Researcher: The surface our antibody Fv covers is a sheet of exposed aromatic side chains, rimmed by polar and charged residues, on a bacterial cold shock domain-containing protein.

The target: MSDRLNGIVKWFSNAKGYGFIQPDEGDDVFVHHADIEMDGYRTLTEGEAVTFELVDNGTKGPRAQAVRRA

The starting Fv: VH: EVQLVESGPALVKPTQTLTLTCSFSGFSLDFDLVNVSWIRQPPGKALEWLALIIIGEGKSYITYSSSLKTRLTISKDTSKSQVVLTMTNMDPVDTATYYCARVEVDTEDTYFYLDLWGRGTLVTVSS VL: QPVLTQPPSASGTPGQRVTISCSGSSSIIRFLHISWYQQVPGTAPKLLIYGNNNRASGVPDRFSGSKSATSASLAISGLQSEDEADYYCAASDVTLKEVAVFGGGTKLTVL

Predicted starting complex, target first:
């Protein structure tokens, strides 16, 4: 069973290759473009609904993996 | 030359709301892209980060110190070349010099640094 | 979330090399980029070093930065009287929960 969460893309920069997702509950979660699962160019748009897995391995703050458009 | 100047009241009573303005002067056409952070320093003590506003794809992303986030609001007024910080419910422990600083972001990484600081403005919170 | 620890004071005589350390409360410092700021008493901080070891524009090359897996260091060679100041390390990264963290500062005295 995977712990997938729902969220809304709060901000994403193609130039920087990262952004932030606002989950339904809790603080914003960092997303790197490499962790976006889609065909073609990996990018997100502000306001877009997504699902993701939350990872907190203690090296930096929590981040999203396996990010998919909802 | 680019300069940052903080302005606001020197004295605030407990429970009042503090409003600080960071004004940019000598700045070129790029103010719309300028990233800003606010930092404070109680007398004789260390620097404490308060807030960050960064710009990407024409939109701002704002973060606050987690311990102070319910009391802080940051906004940017491009037409006036200003960034405004508001802090509610001031207390004597909030007495500090408040700085604004320009934020530079490394284009190849997520880290940033504060390459230009304002002179600071002392805010005393006292009855 | 890291806590950056600096010695509260350091000292040296003119011409000496002085090193100020900055250690992390956890192993995360190995993945962070450290910046260093100089604050002459009564003035605003000034950027010296960013990205662990890059000097800011206008900073003399006698200032240098380095980082290991567990700590960062600011080195000042050819110490001069005007180097007497407070020095702060910082970790500033958008992936941190607290996106900017400062060390407690080191007061450098030139004897």

Modeller: The structures are computed, and every change in binding is a prediction, never a measurement. Numbering runs sequentially along each chain, and residues without a heavy-chain or light-chain label are the target's.

Researcher: What does heavy-chain K59N/S60F do?

Modeller: It is predicted to bind far worse. In the parent sequence, heavy-chain Lys59 in CDR-H2 hydrogen-bonds to Trp11 through its backbone and forms a salt bridge with Glu46, while heavy-chain Ser60 grazes Trp11. The mutant has no reliable pose, so neither swap can be singled out.

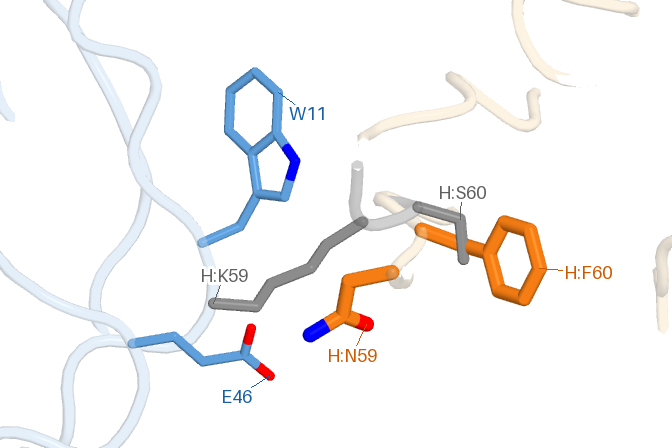
Heavy-chain K59N/S60F on the parent pose near Trp11 and Glu46, with old side chains gray, new ones orange and target residues blue. Only one of the repeated predictions is pictured each time, with dashes for its possible hydrogen bonds; some don't hold up in repeat predictions, and the text doesn't count them.

Researcher: And heavy-chain Y61D with light-chain V94F?

Modeller: Predicted binding is weaker. Heavy-chain Tyr61 lies against Lys10, Trp11, Phe20 and Asp28, hydrogen-bonding to the last. Aspartate pairs with Lys10 but gives up Trp11 and brings negative charge near Asp28. That probably outweighs light-chain Phe94, in CDR-L3, adding Phe30 to the valine's Phe20 contact.

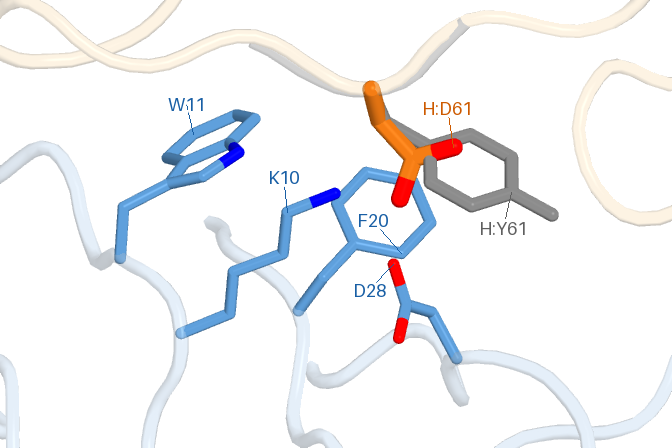
Heavy-chain Y61D with Lys10, Trp11, Phe20 and Asp28.

Researcher: Heavy-chain D109Q with light-chain I28R?

Modeller: Predicted binding is about the same. Neither old residue has a steady contact, and of the new ones only heavy-chain Gln109, in CDR-H3, brushes Lys60. Heavy-chain Lys59 trades its Glu46 salt bridge for a hydrogen bond to the Phe12 backbone.

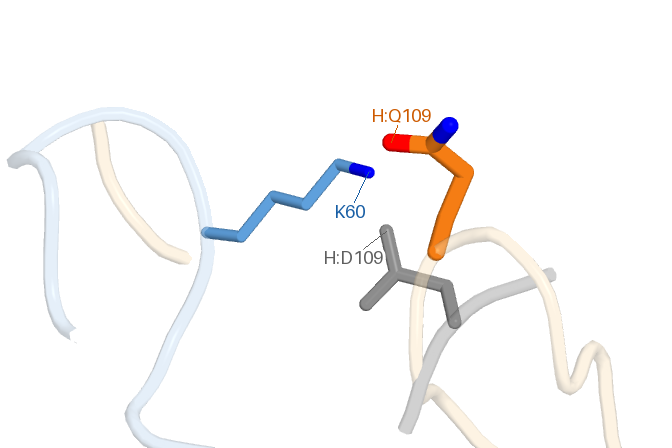
Heavy-chain D109Q beside Lys60.

Researcher: What about heavy-chain G56W/E57S with light-chain I28T?

Modeller: This mutant is predicted to bind much worse, and its placement is uncertain. In the parent, heavy-chain Glu57 hydrogen-bonds to Ser13 and the Asn14 backbone, heavy-chain Gly56 skims Trp11, and light-chain Ile28 makes no lasting contact. Tryptophan may be too bulky for the glycine's place.

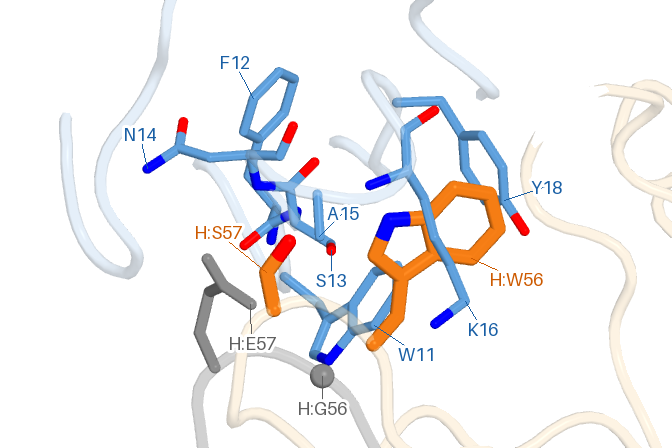
Heavy-chain G56W/E57S on the parent pose, beside the stretch from Trp11 to Lys16.

Researcher: Heavy-chain S60M/D109V with light-chain D93Y?

Modeller: It is predicted to bind worse. Heavy-chain Val109 gains packing on Lys60, heavy-chain Met60 only skirts Lys10 and Trp11, and light-chain position 93 stays out of contact. Despite some gains elsewhere, heavy-chain Glu57 loses both hydrogen bonds and heavy-chain Tyr61 leaves Lys10, suggesting that CDR-H2 sits less well.

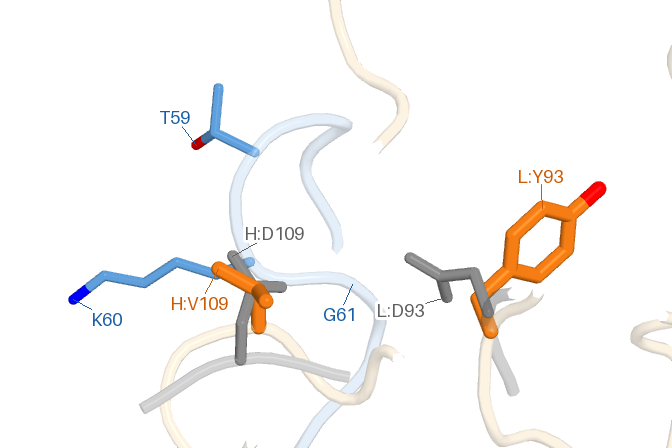
Heavy-chain D109V and light-chain D93Y, with Thr59, Lys60 and Gly61.

Researcher: How does heavy-chain Y61G/D109E with light-chain F31D fare?

Modeller: Predicted binding weakens. Heavy-chain Glu109 gains a salt bridge with Lys60, and light-chain Asp31 in CDR-L1 a hydrogen bond to Thr59. But glycine leaves the tyrosine's site nearly empty, the pose shifts, and heavy-chain Glu57 lets go of Ser13 and Asn14. The missing ring is a likely cause.

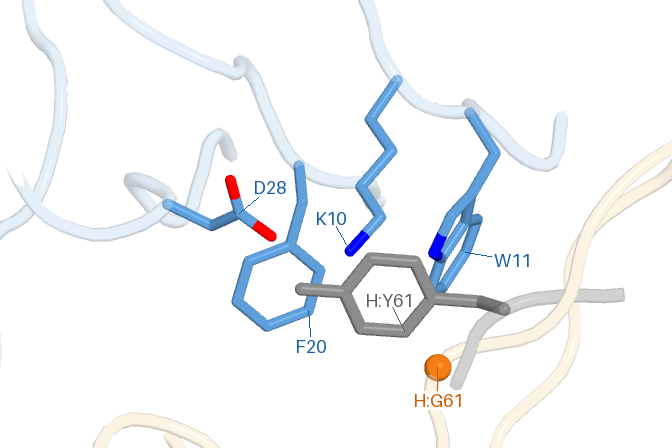
Heavy-chain Y61G with Lys10, Trp11, Phe20 and Asp28.

Researcher: Heavy-chain K59S with light-chain V94L?

Modeller: This pair is predicted to bind better and becomes the parent sequence. Heavy-chain Ser59 keeps the backbone bond to Trp11 and replaces the Glu46 salt bridge with a hydrogen bond. Light-chain Leu94 reaches Tyr18, Phe20 and Phe30, where valine met only Phe20. Covering more aromatic surface plausibly helps, though either swap could be responsible.

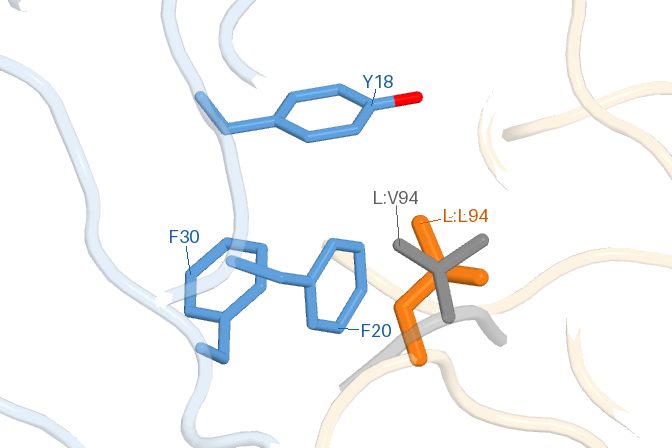
Light-chain V94L with Tyr18, Phe20 and Phe30.

Researcher: Heavy-chain S60L/D109Y?

Modeller: Predicted binding is far weaker, with no dependable pose. Heavy-chain Asp109 forms a salt bridge with Lys60 in the new parent, which tyrosine cannot do, while leucine adds bulk where serine just grazes Trp11. Either might matter.

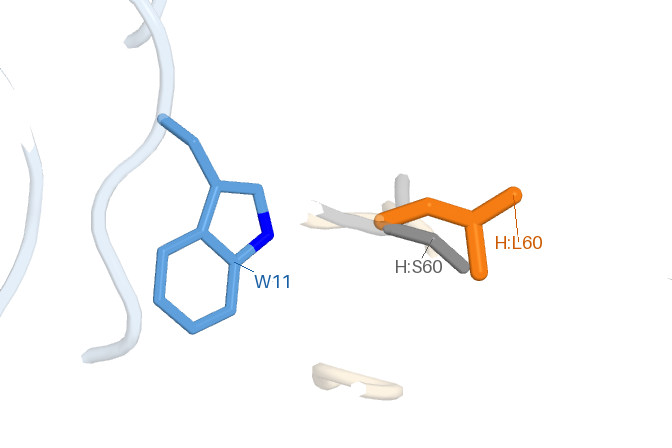
Heavy-chain S60L on the parent pose beside Trp11.

Researcher: Heavy-chain V34I with light-chain F31R/D93G?

Modeller: Predicted binding is stronger, and all three swaps carry forward. Light-chain Phe31 rested on Thr59, whereas arginine forms a salt bridge with Asp56, a natural match on this charged rim. The other two positions make no steady contact before or after. Heavy-chain Ile54 also gains Phe20, and heavy-chain Thr107 gains Phe30 and Arg63, so the benefit may be partly indirect.

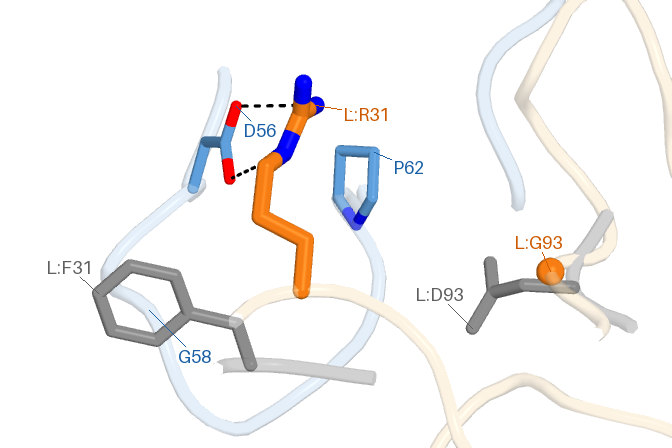
Light-chain F31R/D93G with Asp56, Gly58 and Pro62.

Researcher: What happens with heavy-chain E57R/S60A/D109F?

Modeller: It is predicted to bind far worse, and no trustworthy pose emerges. The swaps reverse the charge facing Ser13 and Asn14, trim the serine beside Trp11, and put a ring where heavy-chain Asp109 bonds backbone to backbone with Gly61. Their effects cannot be separated.

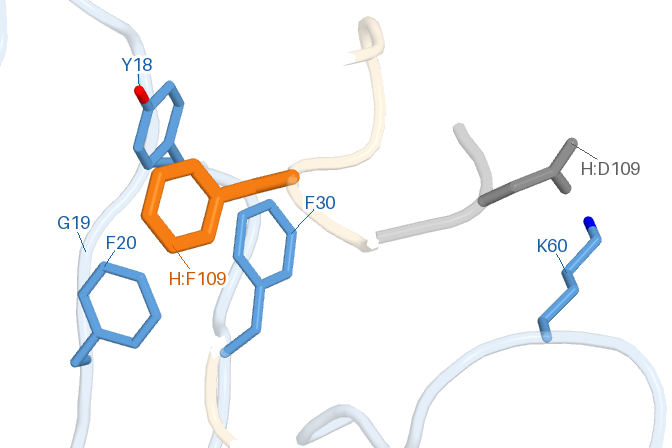
Heavy-chain D109F on the parent pose, with Tyr18, Phe20, Phe30 and Lys60.

Researcher: Heavy-chain S59D/Y61R with light-chain L94M?

Modeller: Predicted binding is much weaker, with the pose unresolved. In the parent's arrangement, aspartate would face Glu46 with like charge, arginine would replace the tyrosine ring near positive Lys10, and methionine would alter the fit on Phe20 and Phe30. Charge repulsion is one possible explanation.

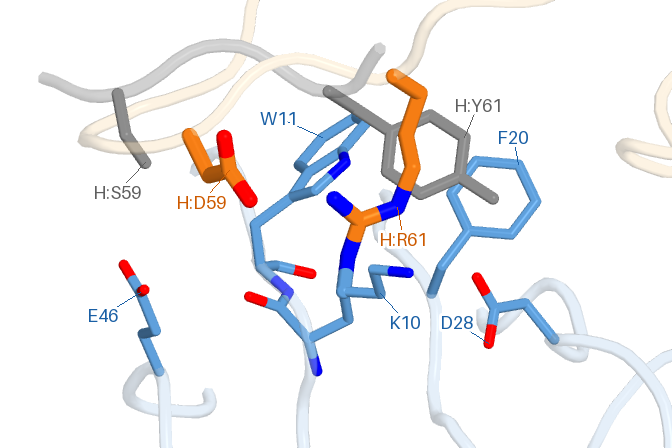
Heavy-chain S59D/Y61R with Lys10, Trp11, Phe20, Asp28 and Glu46.

Researcher: Heavy-chain I54T/V105A/E108D?

Modeller: The mutant is predicted to bind much worse and has no convincing placement. In the parent, heavy-chain Ile54 spans Trp11, Tyr18 and Phe20, heavy-chain Val105 meets Tyr18, and the backbone of heavy-chain Glu108 bonds to Arg63. All three side chains shrink, probably leaving the rings less well covered.

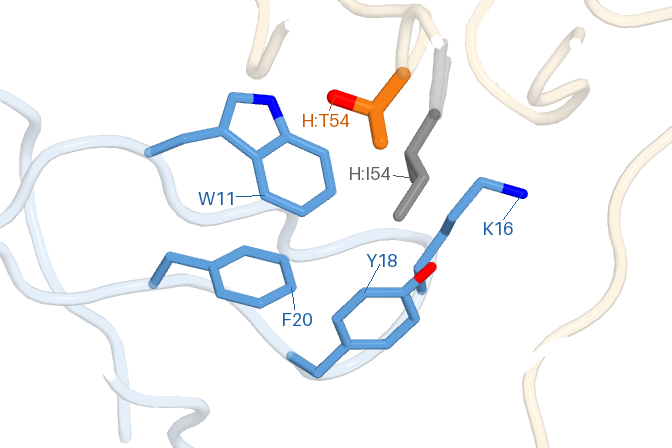
Heavy-chain I54T with Trp11, Lys16, Tyr18 and Phe20.

Researcher: And heavy-chain I54M/G56V?

Modeller: Predicted binding is far weaker. Methionine keeps Trp11 and Tyr18 but loses Phe20, while valine presses on Trp11, Ser13 and Lys16, making more contact than glycine did. Heavy-chain Ile55 loses its backbone bond to Lys16, and heavy-chain Ser59 its bonds to Trp11 and Glu46, as though the loop were wedged away.

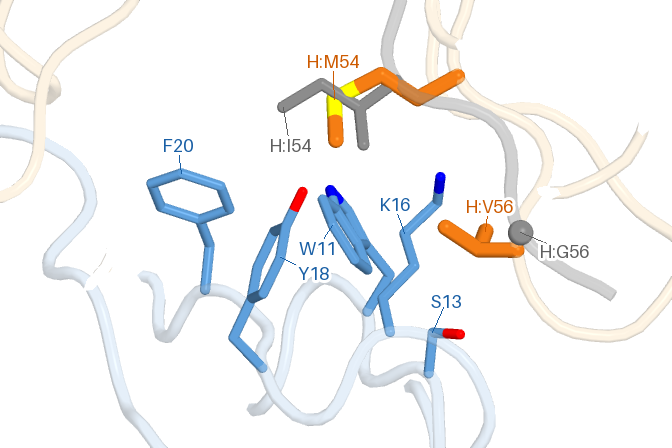
Heavy-chain I54M/G56V with Trp11, Ser13, Lys16, Tyr18 and Phe20.

Researcher: Heavy-chain T110V with light-chain L32R?

Modeller: It is predicted to bind better, and both swaps join the parent sequence. Heavy-chain Val110 keeps the threonine's packing on Phe30 and Gly61 but loses its hydrogen bond to Arg63. Light-chain position 32 has no steady contact either way. The contacts don't explain the gain, although a nonpolar side chain may suit Phe30.

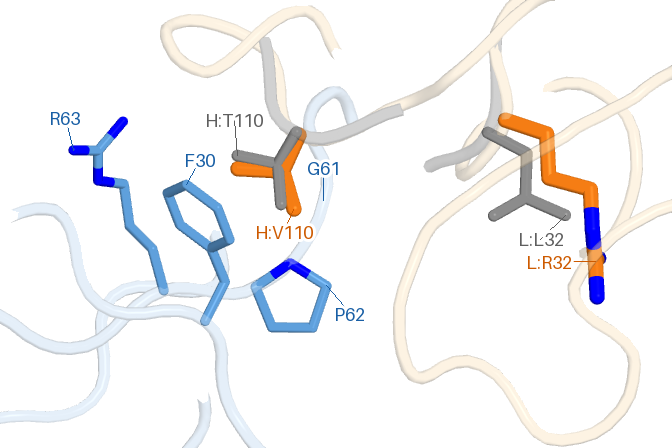
Heavy-chain T110V and light-chain L32R, with Phe30, Gly61, Pro62 and Arg63.

Researcher: Heavy-chain I55L/E57A?

Modeller: Predicted binding is essentially unchanged, so the parent stays. Leucine preserves the backbone bond to Lys16. Alanine gives up the glutamate's contacts with Ser13 and Asn14, which suggests those are dispensable here and that their loss alone may not explain the earlier setbacks.

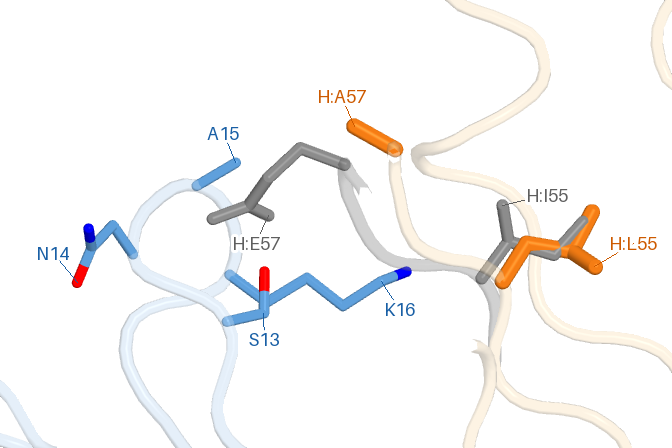
Heavy-chain I55L/E57A with Ser13, Asn14, Ala15 and Lys16.

Researcher: Heavy-chain S60D/E104R/V105I?

Modeller: Predicted binding holds about level, and the swaps are not kept. Aspartate grazes Trp11 as serine did, heavy-chain position 104 stays out of contact, and isoleucine meets Tyr18 like valine. Light-chain Arg32 gains a salt bridge with Asp56, but heavy-chain Ile54 loses Tyr18, among other exchanges that may cancel.

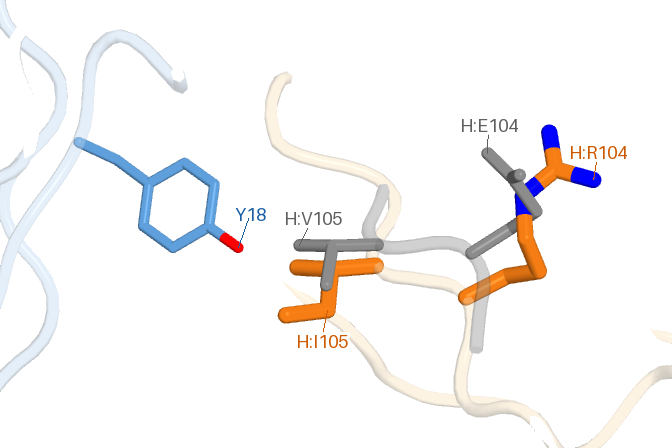
Heavy-chain E104R/V105I with Tyr18.

Researcher: Which design is best overall?

Modeller: The one with heavy-chain V34I/K59S/T110V and light-chain F31R/L32R/D93G/V94L. It is predicted to bind far better than the start, with a confidently modelled interface.

Its sequence: VH: EVQLVESGPALVKPTQTLTLTCSFSGFSLDFDLINVSWIRQPPGKALEWLALIIIGEGSSYITYSSSLKTRLTISKDTSKSQVVLTMTNMDPVDTATYYCARVEVDTEDVYFYLDLWGRGTLVTVSS VL: QPVLTQPPSASGTPGQRVTISCSGSSSIIRRRHISWYQQVPGTAPKLLIYGNNNRASGVPDRFSGSKSATSASLAISGLQSEDEADYYCAASGLTLKEVAVFGGGTKLTVL

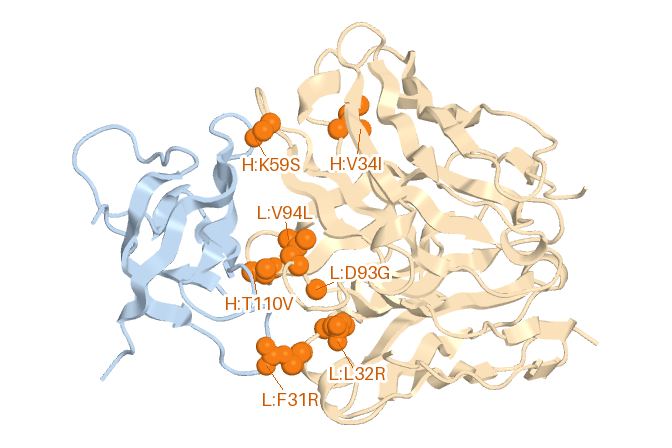
The final complex, with the target pale blue, the binder pale orange and side chains that differ from the start as orange spheres.

Researcher: So what does this target want from a binder?

Modeller: The predictions favor close, nonpolar cover for Trp11, Tyr18, Phe20 and Phe30. That means aliphatic side chains at heavy-chain Ile54, Val105 and Val110 and light-chain Leu94, plus the ring of heavy-chain Tyr61, whose hydroxyl can bond to Asp28. Around the rim they favor matched polar partners: heavy-chain Ser59 for Glu46, heavy-chain Asp109 for Lys60 and light-chain Arg31 for Asp56. Backbone hydrogen bonds to Trp11, Lys16, Gly61 and Arg63 complete the fit.

They argue against replacing heavy-chain Ile54 or Tyr61, enlarging heavy-chain Gly56, putting large hydrophobic residues at heavy-chain position 60, or setting acids against Asp28 and Glu46. Since every mutant combines swaps, these preferences are inferences.